User: The target is a DUF4404 domain-containing protein from Oceanospirillaceae.

Target sequence: MTDLLAELEQTLAQLEIIRDSVAVPDAQLIRQISDLYDQQQRLLESEISAQTSQYQQAAQAMKEAAAKARSEAEAISDVAGLINTVASALEAVEGLLG

Starting minibinder sequence: NNLKKLVLIRLKKALTGFKEMSNEVSDEAISKAPIIISSLHEASKPLPEELKEEVIEEAIEELKKRLKNSKDEEFYEKVRKVLEEVLR

Modelled complex:
């Protein structure tokens, strides 16, 4: 069973490594980090069942974002793809949070 | 413990702006620290006094992490004093 909060924490950690690896980080990346912290706060404030398919879909999207961010933190090569993958995870979690 | 986590999440979100400015901390950035800390104070009002020191310590550690390789202990001591004042 995939843990959404754990995957979100991993995504944040890797995105911050990427942000710190460049002198002038992409503005969309900075906004996505802020949005992810906001979602983390809202998830901790909410009572959402991990047994629903909507939760598991959001958790899977965030797992994919964490994996892409981890790969990019090793060697930055596709920032646009990273931004798109994180955007999909943010959208899925936003739909879950309503 | 969730209350402590929520306060730290608000700190981490607020500190995102410091990273956008640069890896160096300016006098102007330091002068804006009370505004960020005031937001943390509002979020932490129900925080028990015995957790105050833990929040301050974790905030300082998070700030040290974000200011990559900074060894300026006088800056961190200044921020600690402001946090202590705001959280009283």
């Amino acid at each position: 069973m995939t843990d959404l909060l754990a995957e979100l924490e991993q995504t944040l950690a890797q995105l911050e490594i990427i942000r710190d690896s460049v002198a002038v980080p992409d503005a969309q990346l900075i906004r996505q980090i802020s949005d992810l912290y906001d979602q983390q706060q809202r998830l901790l404030e909410s009572e959402i069942s991990a047994q629903t398919s909507q939760y598991q879909q959001a958790a899977q999207a965030m797992k994919e974002a964490a994996a892409k961010a981890r790969s990019e933190a090793e060697a930055i090569s596709d920032v646009a793809g990273l931004i798109n993958t994180v955007a999909s995870a943010l959208e899925a979690v936003e739909g879950l949070l309503g | 413990n969730n209350l402590k986590k929520l306060v730290l999440i608000r700190l981490k979100k607020a500190l995102t702006g410091f990273k956008e400015m640069s890896n160096e901390v300016s006098d102007e950035a330091i002068s804006k620290a009370p505004i960020i800390i005031s937001s943390l104070h509002e979020a932490s009002k129900p925080l028990p006094e015995e957790l105050k020191e833990e929040v301050i310590e974790e905030a300082i550690e998070e700030l040290k992490k974000r200011l990559k390789n900074s060894k300026d202990e006088e800056f961190y001591e200044k921020v600690r004093k402001v946090l202590e004042e705001v959280l009283r």

All structures and binding effects here are predictions, and none of these binders has been made or tested.

What happens when the binder takes K4S, T16S and E20F, all in helix 1?

Reply: The variant ranks about level with the start. Neither has a reliably placed complex, so there are no contacts to compare, and the starting design remains the parent sequence.

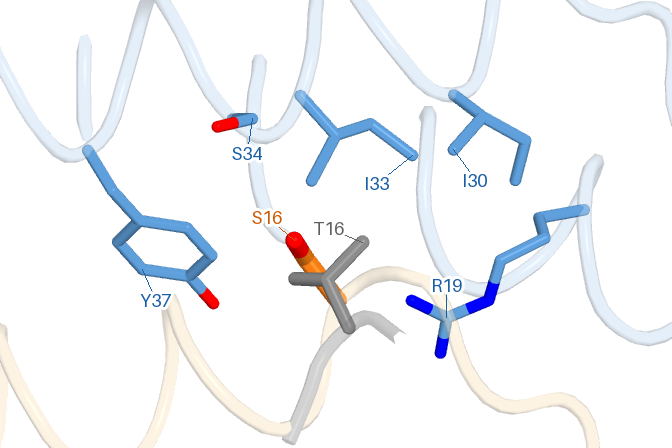
T16S is shown near target R19, I30, I33, S34 and Y37, with the old side chain gray, the new one orange and target residues blue. The close-ups each come from a single predicted structure, whose polar contacts are dashed; the discussion ignores those that don't recur across predictions.

User: What about L6V and K13V in helix 1, with R66K in helix 3?

Reply: The predicted effect is negative, and the mutations are dropped. The binder's position is uncertain both before and after, so contacts cannot explain the decline.

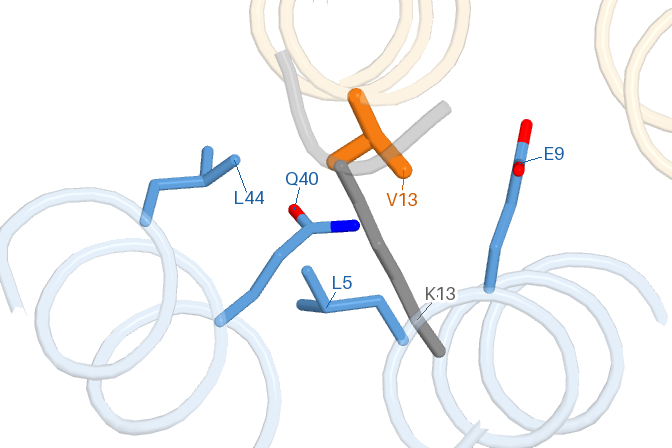
K13V is shown near target L5, E9, Q40 and L44, with the old binder laid onto the new pose.

User: And S39P, R66I and R80K, in helices 2, 3 and 4?

Reply: This variant ranks far better and becomes the parent sequence. The binder now has a defined placement, with I66 resting against target R19, while P39 and K80 make no lasting target contact. Isoleucine may suit the aliphatic stretch of R19 where another arginine would be repelled, but the three mutations arrive together, so none can be credited alone.

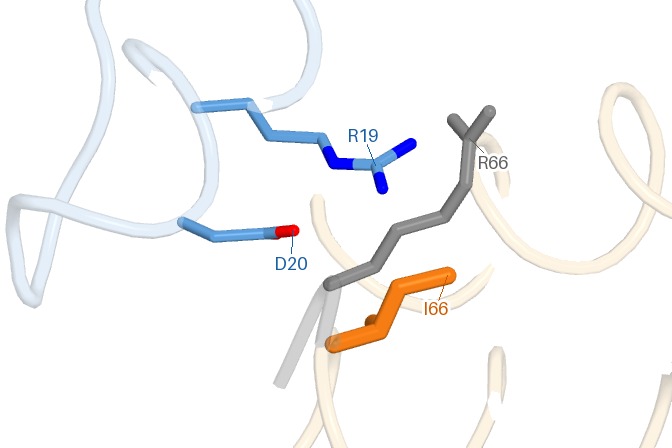
R66I is shown near target R19 and D20, with the old binder laid onto the new pose.

User: How do L6F, K19N and I66V fare?

Reply: The modelled interface deteriorates sharply, and the parent sequence stands. In the parent, binder L6 lies against target Q41, L44 and E45, binder K19 touches target P25 and hydrogen-bonds to the backbone of A23, and I66 meets target R19. The variant cannot be placed reliably. A ring may crowd position 6, or the shorter side chains may fall short of their partners.

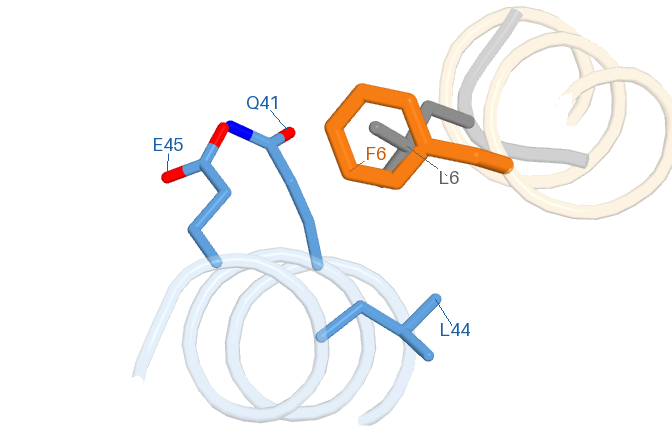
L6F is shown beside target Q41, L44 and E45.

User: What does N23F do alone, at the end of helix 1?

Reply: It is computed to be strongly unfavorable and is discarded. Binder N23 only grazes target V24, yet with phenylalanine the whole placement becomes uncertain. A bulky ring may be hard to accommodate beside this target loop.

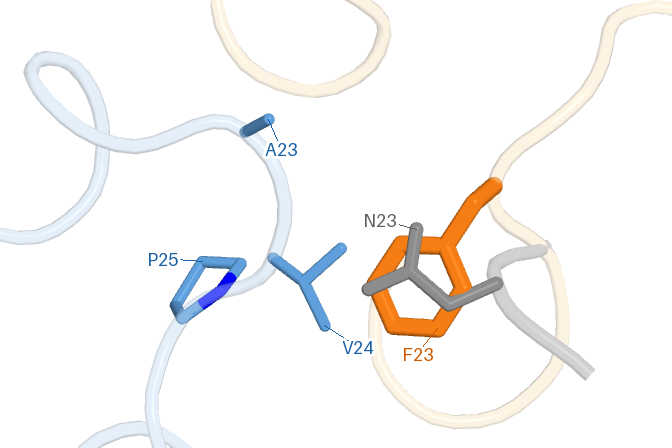
N23F is shown beside target A23, V24 and P25.

User: And N2L, at the other end of that helix?

Reply: The modelled interface improves greatly, and N2L joins the parent sequence. Binder N2 has no consistent partner, whereas leucine settles against target L44, plausibly extending the hydrophobic contact that L6 makes there. Contacts appear farther away too: binder T16 meets target I33, and binder K19 and N69 hydrogen-bond to the backbone of target V22 and D20, respectively. Anchoring one end of the helix may help seat the rest.

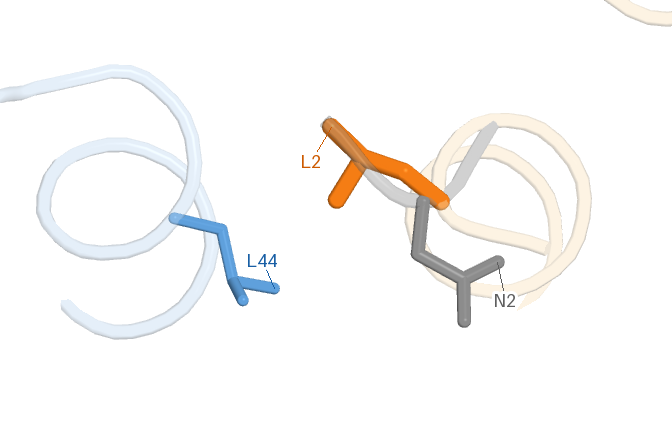
N2L is shown beside target L44.

User: What follows from L2M, I9V and K13R in helix 1?

Reply: The variant ranks far worse and is not kept. The parent has L2 against target L44, I9 against target Y37 and Q40, and K13 along target S34, Y37 and D38, forming a salt bridge with D38. Although each mutation is conservative, together they leave no dependable pose, which suggests that shape matters here as well as chemical class.

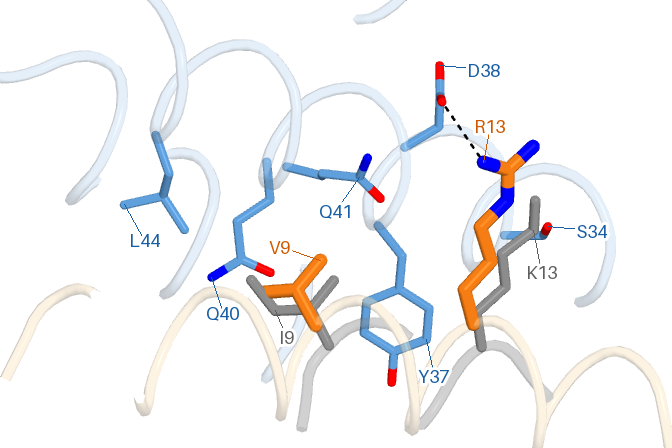
K13R and I9V are shown beside target S34, Y37, D38, Q40, Q41 and L44.

User: How about N23A, with I66S and N69R in helix 3?

Reply: The predicted effect is strongly negative, so the parent sequence stays. There, binder N23 touches target V24, I66 leans on target R19, and N69 nestles against target V22 and A23 while bonding to the D20 backbone. The variant has no trustworthy placement. Serine gives up hydrophobic surface and arginine may be too long for the asparagine's niche, but their effects cannot be separated.

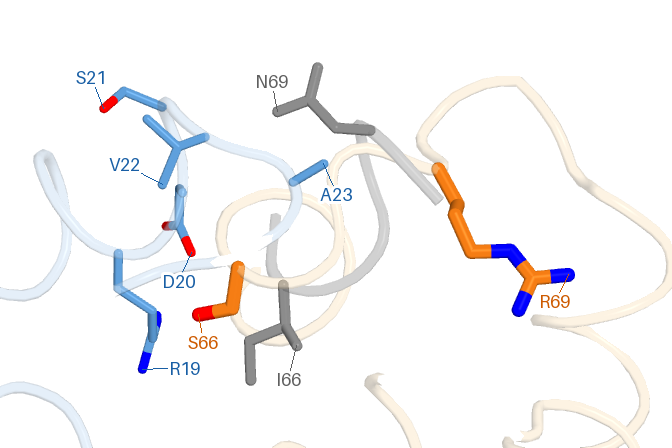
N69R and I66S are shown near target R19, D20, S21, V22 and A23, with the variant laid onto the earlier design's pose.

User: What is the result of L6N, K12E and K65R?

Reply: This combination is computed to be highly unfavorable and is set aside, with its docking uncertain. L6N puts a polar group where leucine covers target Q41, L44 and E45, and K12E puts an acid where lysine lies against target Y37. Binder K65 only brushes target D20, so the first two are likelier causes, though neither is isolated.

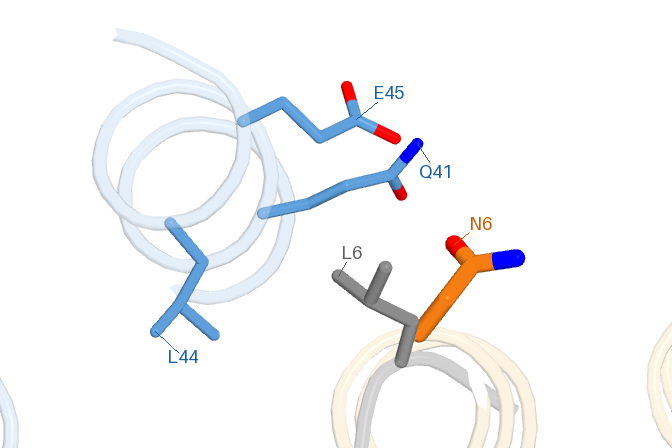
L6N is shown near target Q41, L44 and E45, with the variant laid onto the earlier design's pose.

User: And I9V with S70I and R88D?

Reply: The modelled interface deteriorates markedly, and the parent sequence is retained. V9 keeps the contacts with target Y37 and Q40 and adds Q41, while binder positions 70 and 88 engage the target neither before nor after. Binder R10 gains a salt bridge to target E45, and binder K68 takes over from N69 in bonding to the target D20 backbone. However, N69 loses its contact with target V22, and binder K19 its hydrogen bond there. A looser hold on that loop may outweigh the gains.

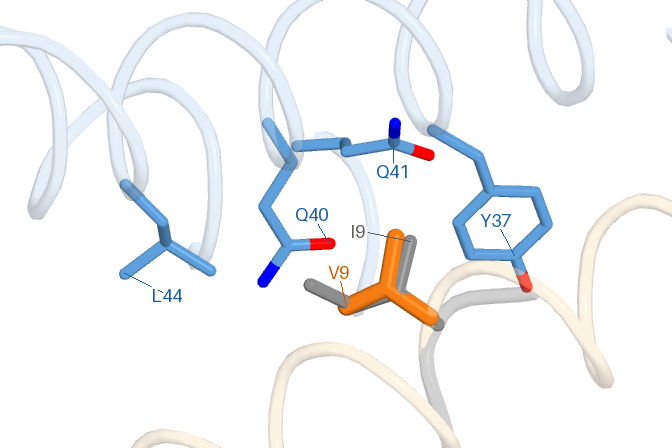
I9V is shown beside target Y37, Q40, Q41 and L44.

User: Where do K5R, L6Y and K12A land?

Reply: They rank far worse, so none carries forward. In the parent, binder K5 forms a salt bridge with target E9 and touches target L44, L6 shares that leucine, and K12 lies on target Y37. The variant loses its defined pose. Tyrosine may crowd position 6, and alanine removes most of the surface facing Y37.

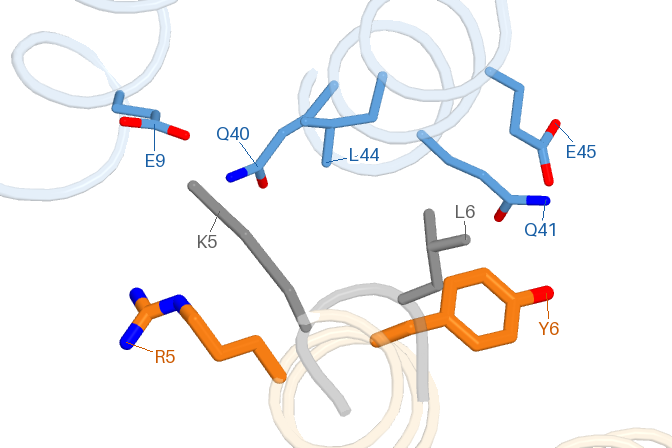
L6Y and K5R are shown near target E9, Q40, Q41, L44 and E45, with the variant laid onto the earlier design's pose.

User: What about V25P in a binder loop, H41K in helix 2 and K78E in helix 4?

Reply: The predicted effect is positive, and all three enter the parent sequence. None of these positions holds a target contact before or after, so contacts do not explain the gain. Proline might stiffen the loop, or the new charges might suit the binder's own fold.

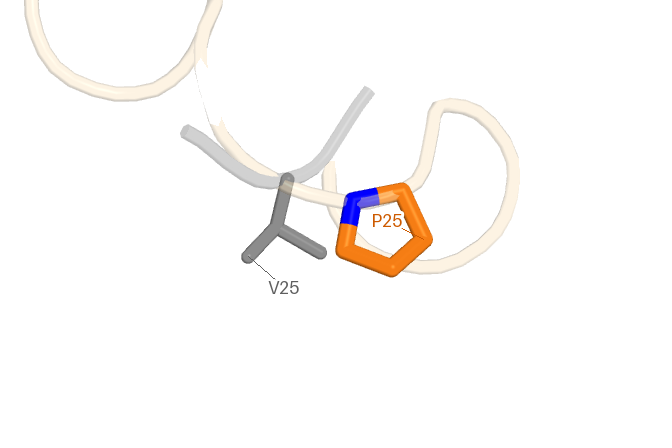
V25P is shown, with no target residue close enough to draw.

User: How does F18A in helix 1 do?

Reply: It ranks worse and is left out. Neither side chain engages the target consistently, but neighboring binder K19 loses its contact with target I30. The phenylalanine may support the helix from within the binder.

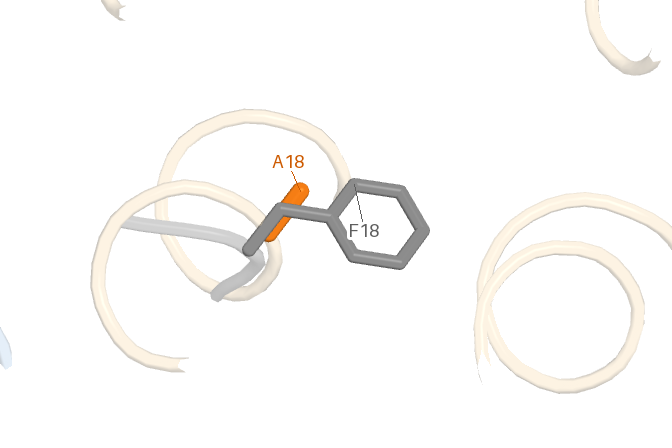
F18A is shown, with no target residue close enough to draw.

User: And I9F, K12T and I66M together?

Reply: The modelled interface deteriorates severely, leaving the parent sequence in place. Binder I9 and K12 both bear on target Y37 in the parent, and I66 on target R19, but the variant has no reliable placement. Changing both neighbors of Y37 may spoil the fit around its ring, although I66M could contribute.

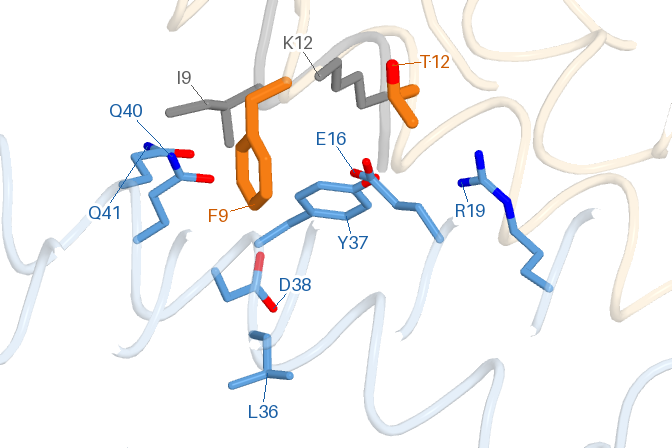
I9F and K12T are shown near target E16, R19, L36, Y37, D38, Q40 and Q41, with the variant laid onto the earlier design's pose.

User: What does S22T do, late in helix 1?

Reply: The predicted effect is roughly neutral, and the parent keeps serine. Neither residue has a persistent target partner, so the extra methyl group apparently has little to gain or disturb.

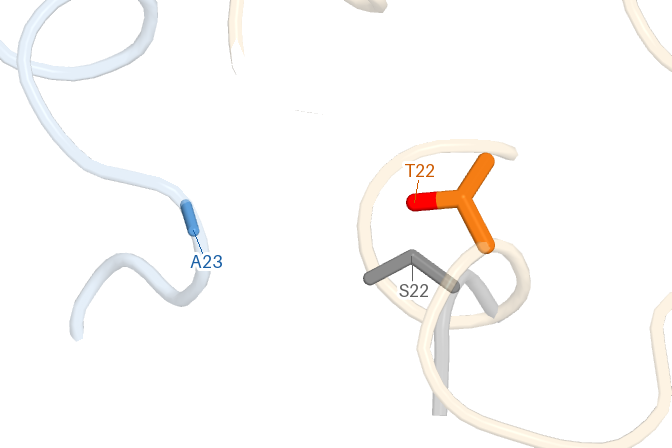
S22T is shown near target A23.

User: And N23D next door?

Reply: It ranks about the same and is not adopted. The faint contact with target V24 disappears, as does the hydrogen bond from binder K19 to the target V22 backbone, so that bond alone seems dispensable. Aspartate is close to asparagine in size, which may be why it is tolerated where phenylalanine is not.

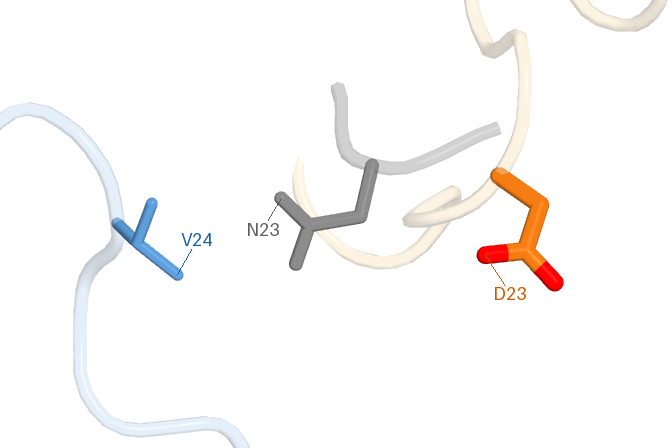
N23D is shown near target V24.

User: What comes of K5E, I9V and K12R?

Reply: The set is computed to be very unfavorable and is dropped. Binder E5 loses the salt bridge to target E9, brings a like charge in its place and only skims target L44. V9 again touches target Y37, Q40 and Q41, and R12 stays on Y37. The charge reversal is a plausible cause, but every variant containing I9V ranks far worse, so valine may share the blame.

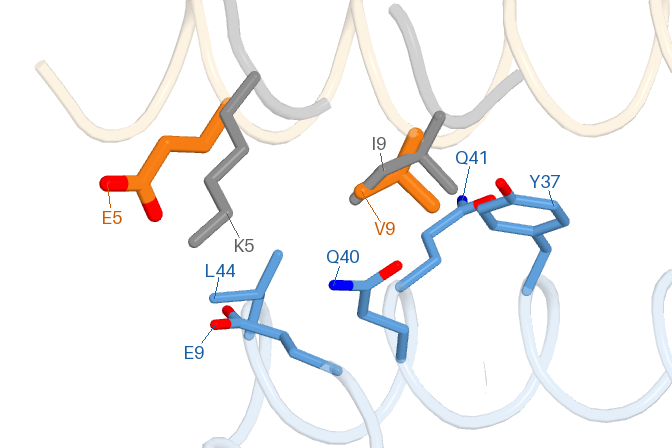
I9V and K5E are shown beside target E9, Y37, Q40, Q41 and L44.

User: How does I9L fare by itself?

Reply: The predicted effect is negative, and isoleucine stays. Leucine keeps target Q40 and reaches Q41 but loses Y37, and a new salt bridge between binder K12 and target E16 does not compensate. Since the two side chains are isomers, isoleucine's branching seems to fit this spot better.

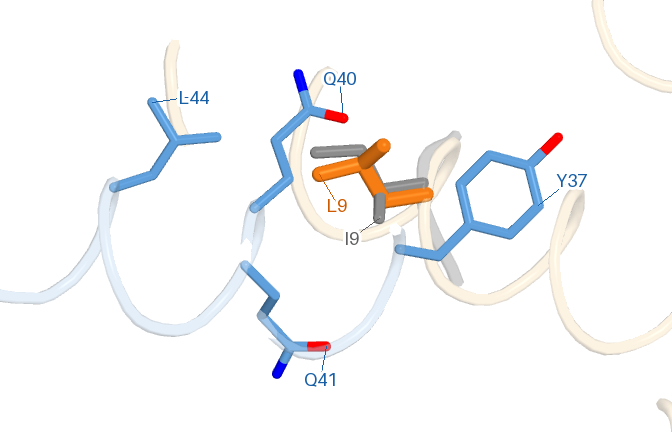
I9L is shown beside target Y37, Q40, Q41 and L44.

User: And T16S alone?

Reply: The modelled interface is about as good as before, and the parent sequence is unchanged. Serine preserves the hydrogen bond to target R19 but gives up threonine's contacts with target I30 and I33, while binder K12 gains a salt bridge to target E16. Either the methyl group matters little or the new bridge offsets its loss.

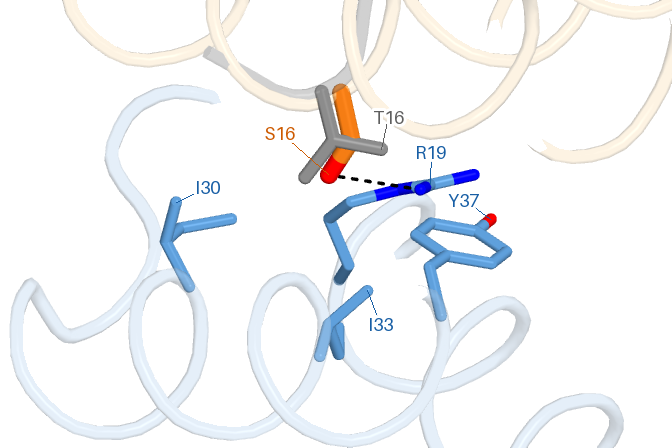
T16S is shown beside target R19, I30, I33 and Y37.

User: Which design is best overall?

Reply: The one carrying N2L, V25P, S39P, H41K, R66I, K78E and R80K, which ranks far better than the start and has a confidently predicted interface.

Final sequence: NLLKKLVLIRLKKALTGFKEMSNEPSDEAISKAPIIISPLKEASKPLPEELKEEVIEEAIEELKKILKNSKDEEFYEEVKKVLEEVLR

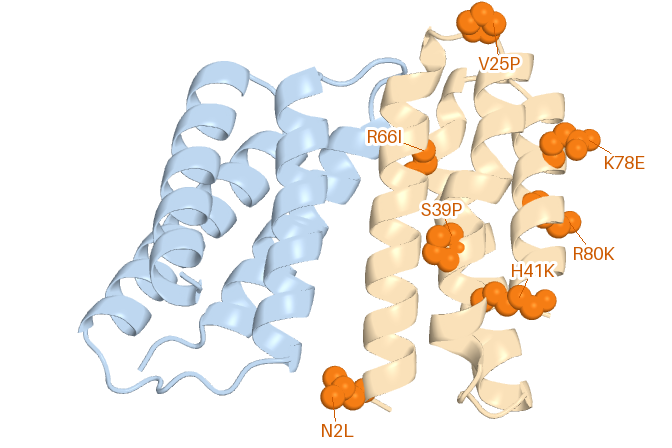
The final complex is shown with the target pale blue, the binder pale orange and side chains that differ from the start as orange spheres.

User: What does this target want from a binder?

Reply: The predictions favor an interface carried by binder helix 1, with support from helix 3. At one end, they favor aliphatic side chains: L2 and L6 against target L44, and I9 against target Y37 and Q40. Single mutations support the choices at positions 2 and 9. Lysines flank this patch, with binder K5 pairing with target E9, K13 pairing with target D38, and K12 lying on Y37.

Farther along, either threonine or serine at binder position 16 can hydrogen-bond to target R19. That arginine also meets hydrophobic I66 and forms a salt bridge with binder E62, though E62 sits near the like charge of target E16. Binder E20 touches target I30, while binder K19 and N69 supply hydrogen bonds to the target backbone at D20, V22 and A23.

The predictions disfavor leucine at binder position 9, a bulky ring at 23 and trimming F18 to alanine. With less certainty, because the mutations come in groups, they also argue against aromatic or polar residues at 6, valine or phenylalanine at 9, acids at 5 and 12, and replacing I66 or N69.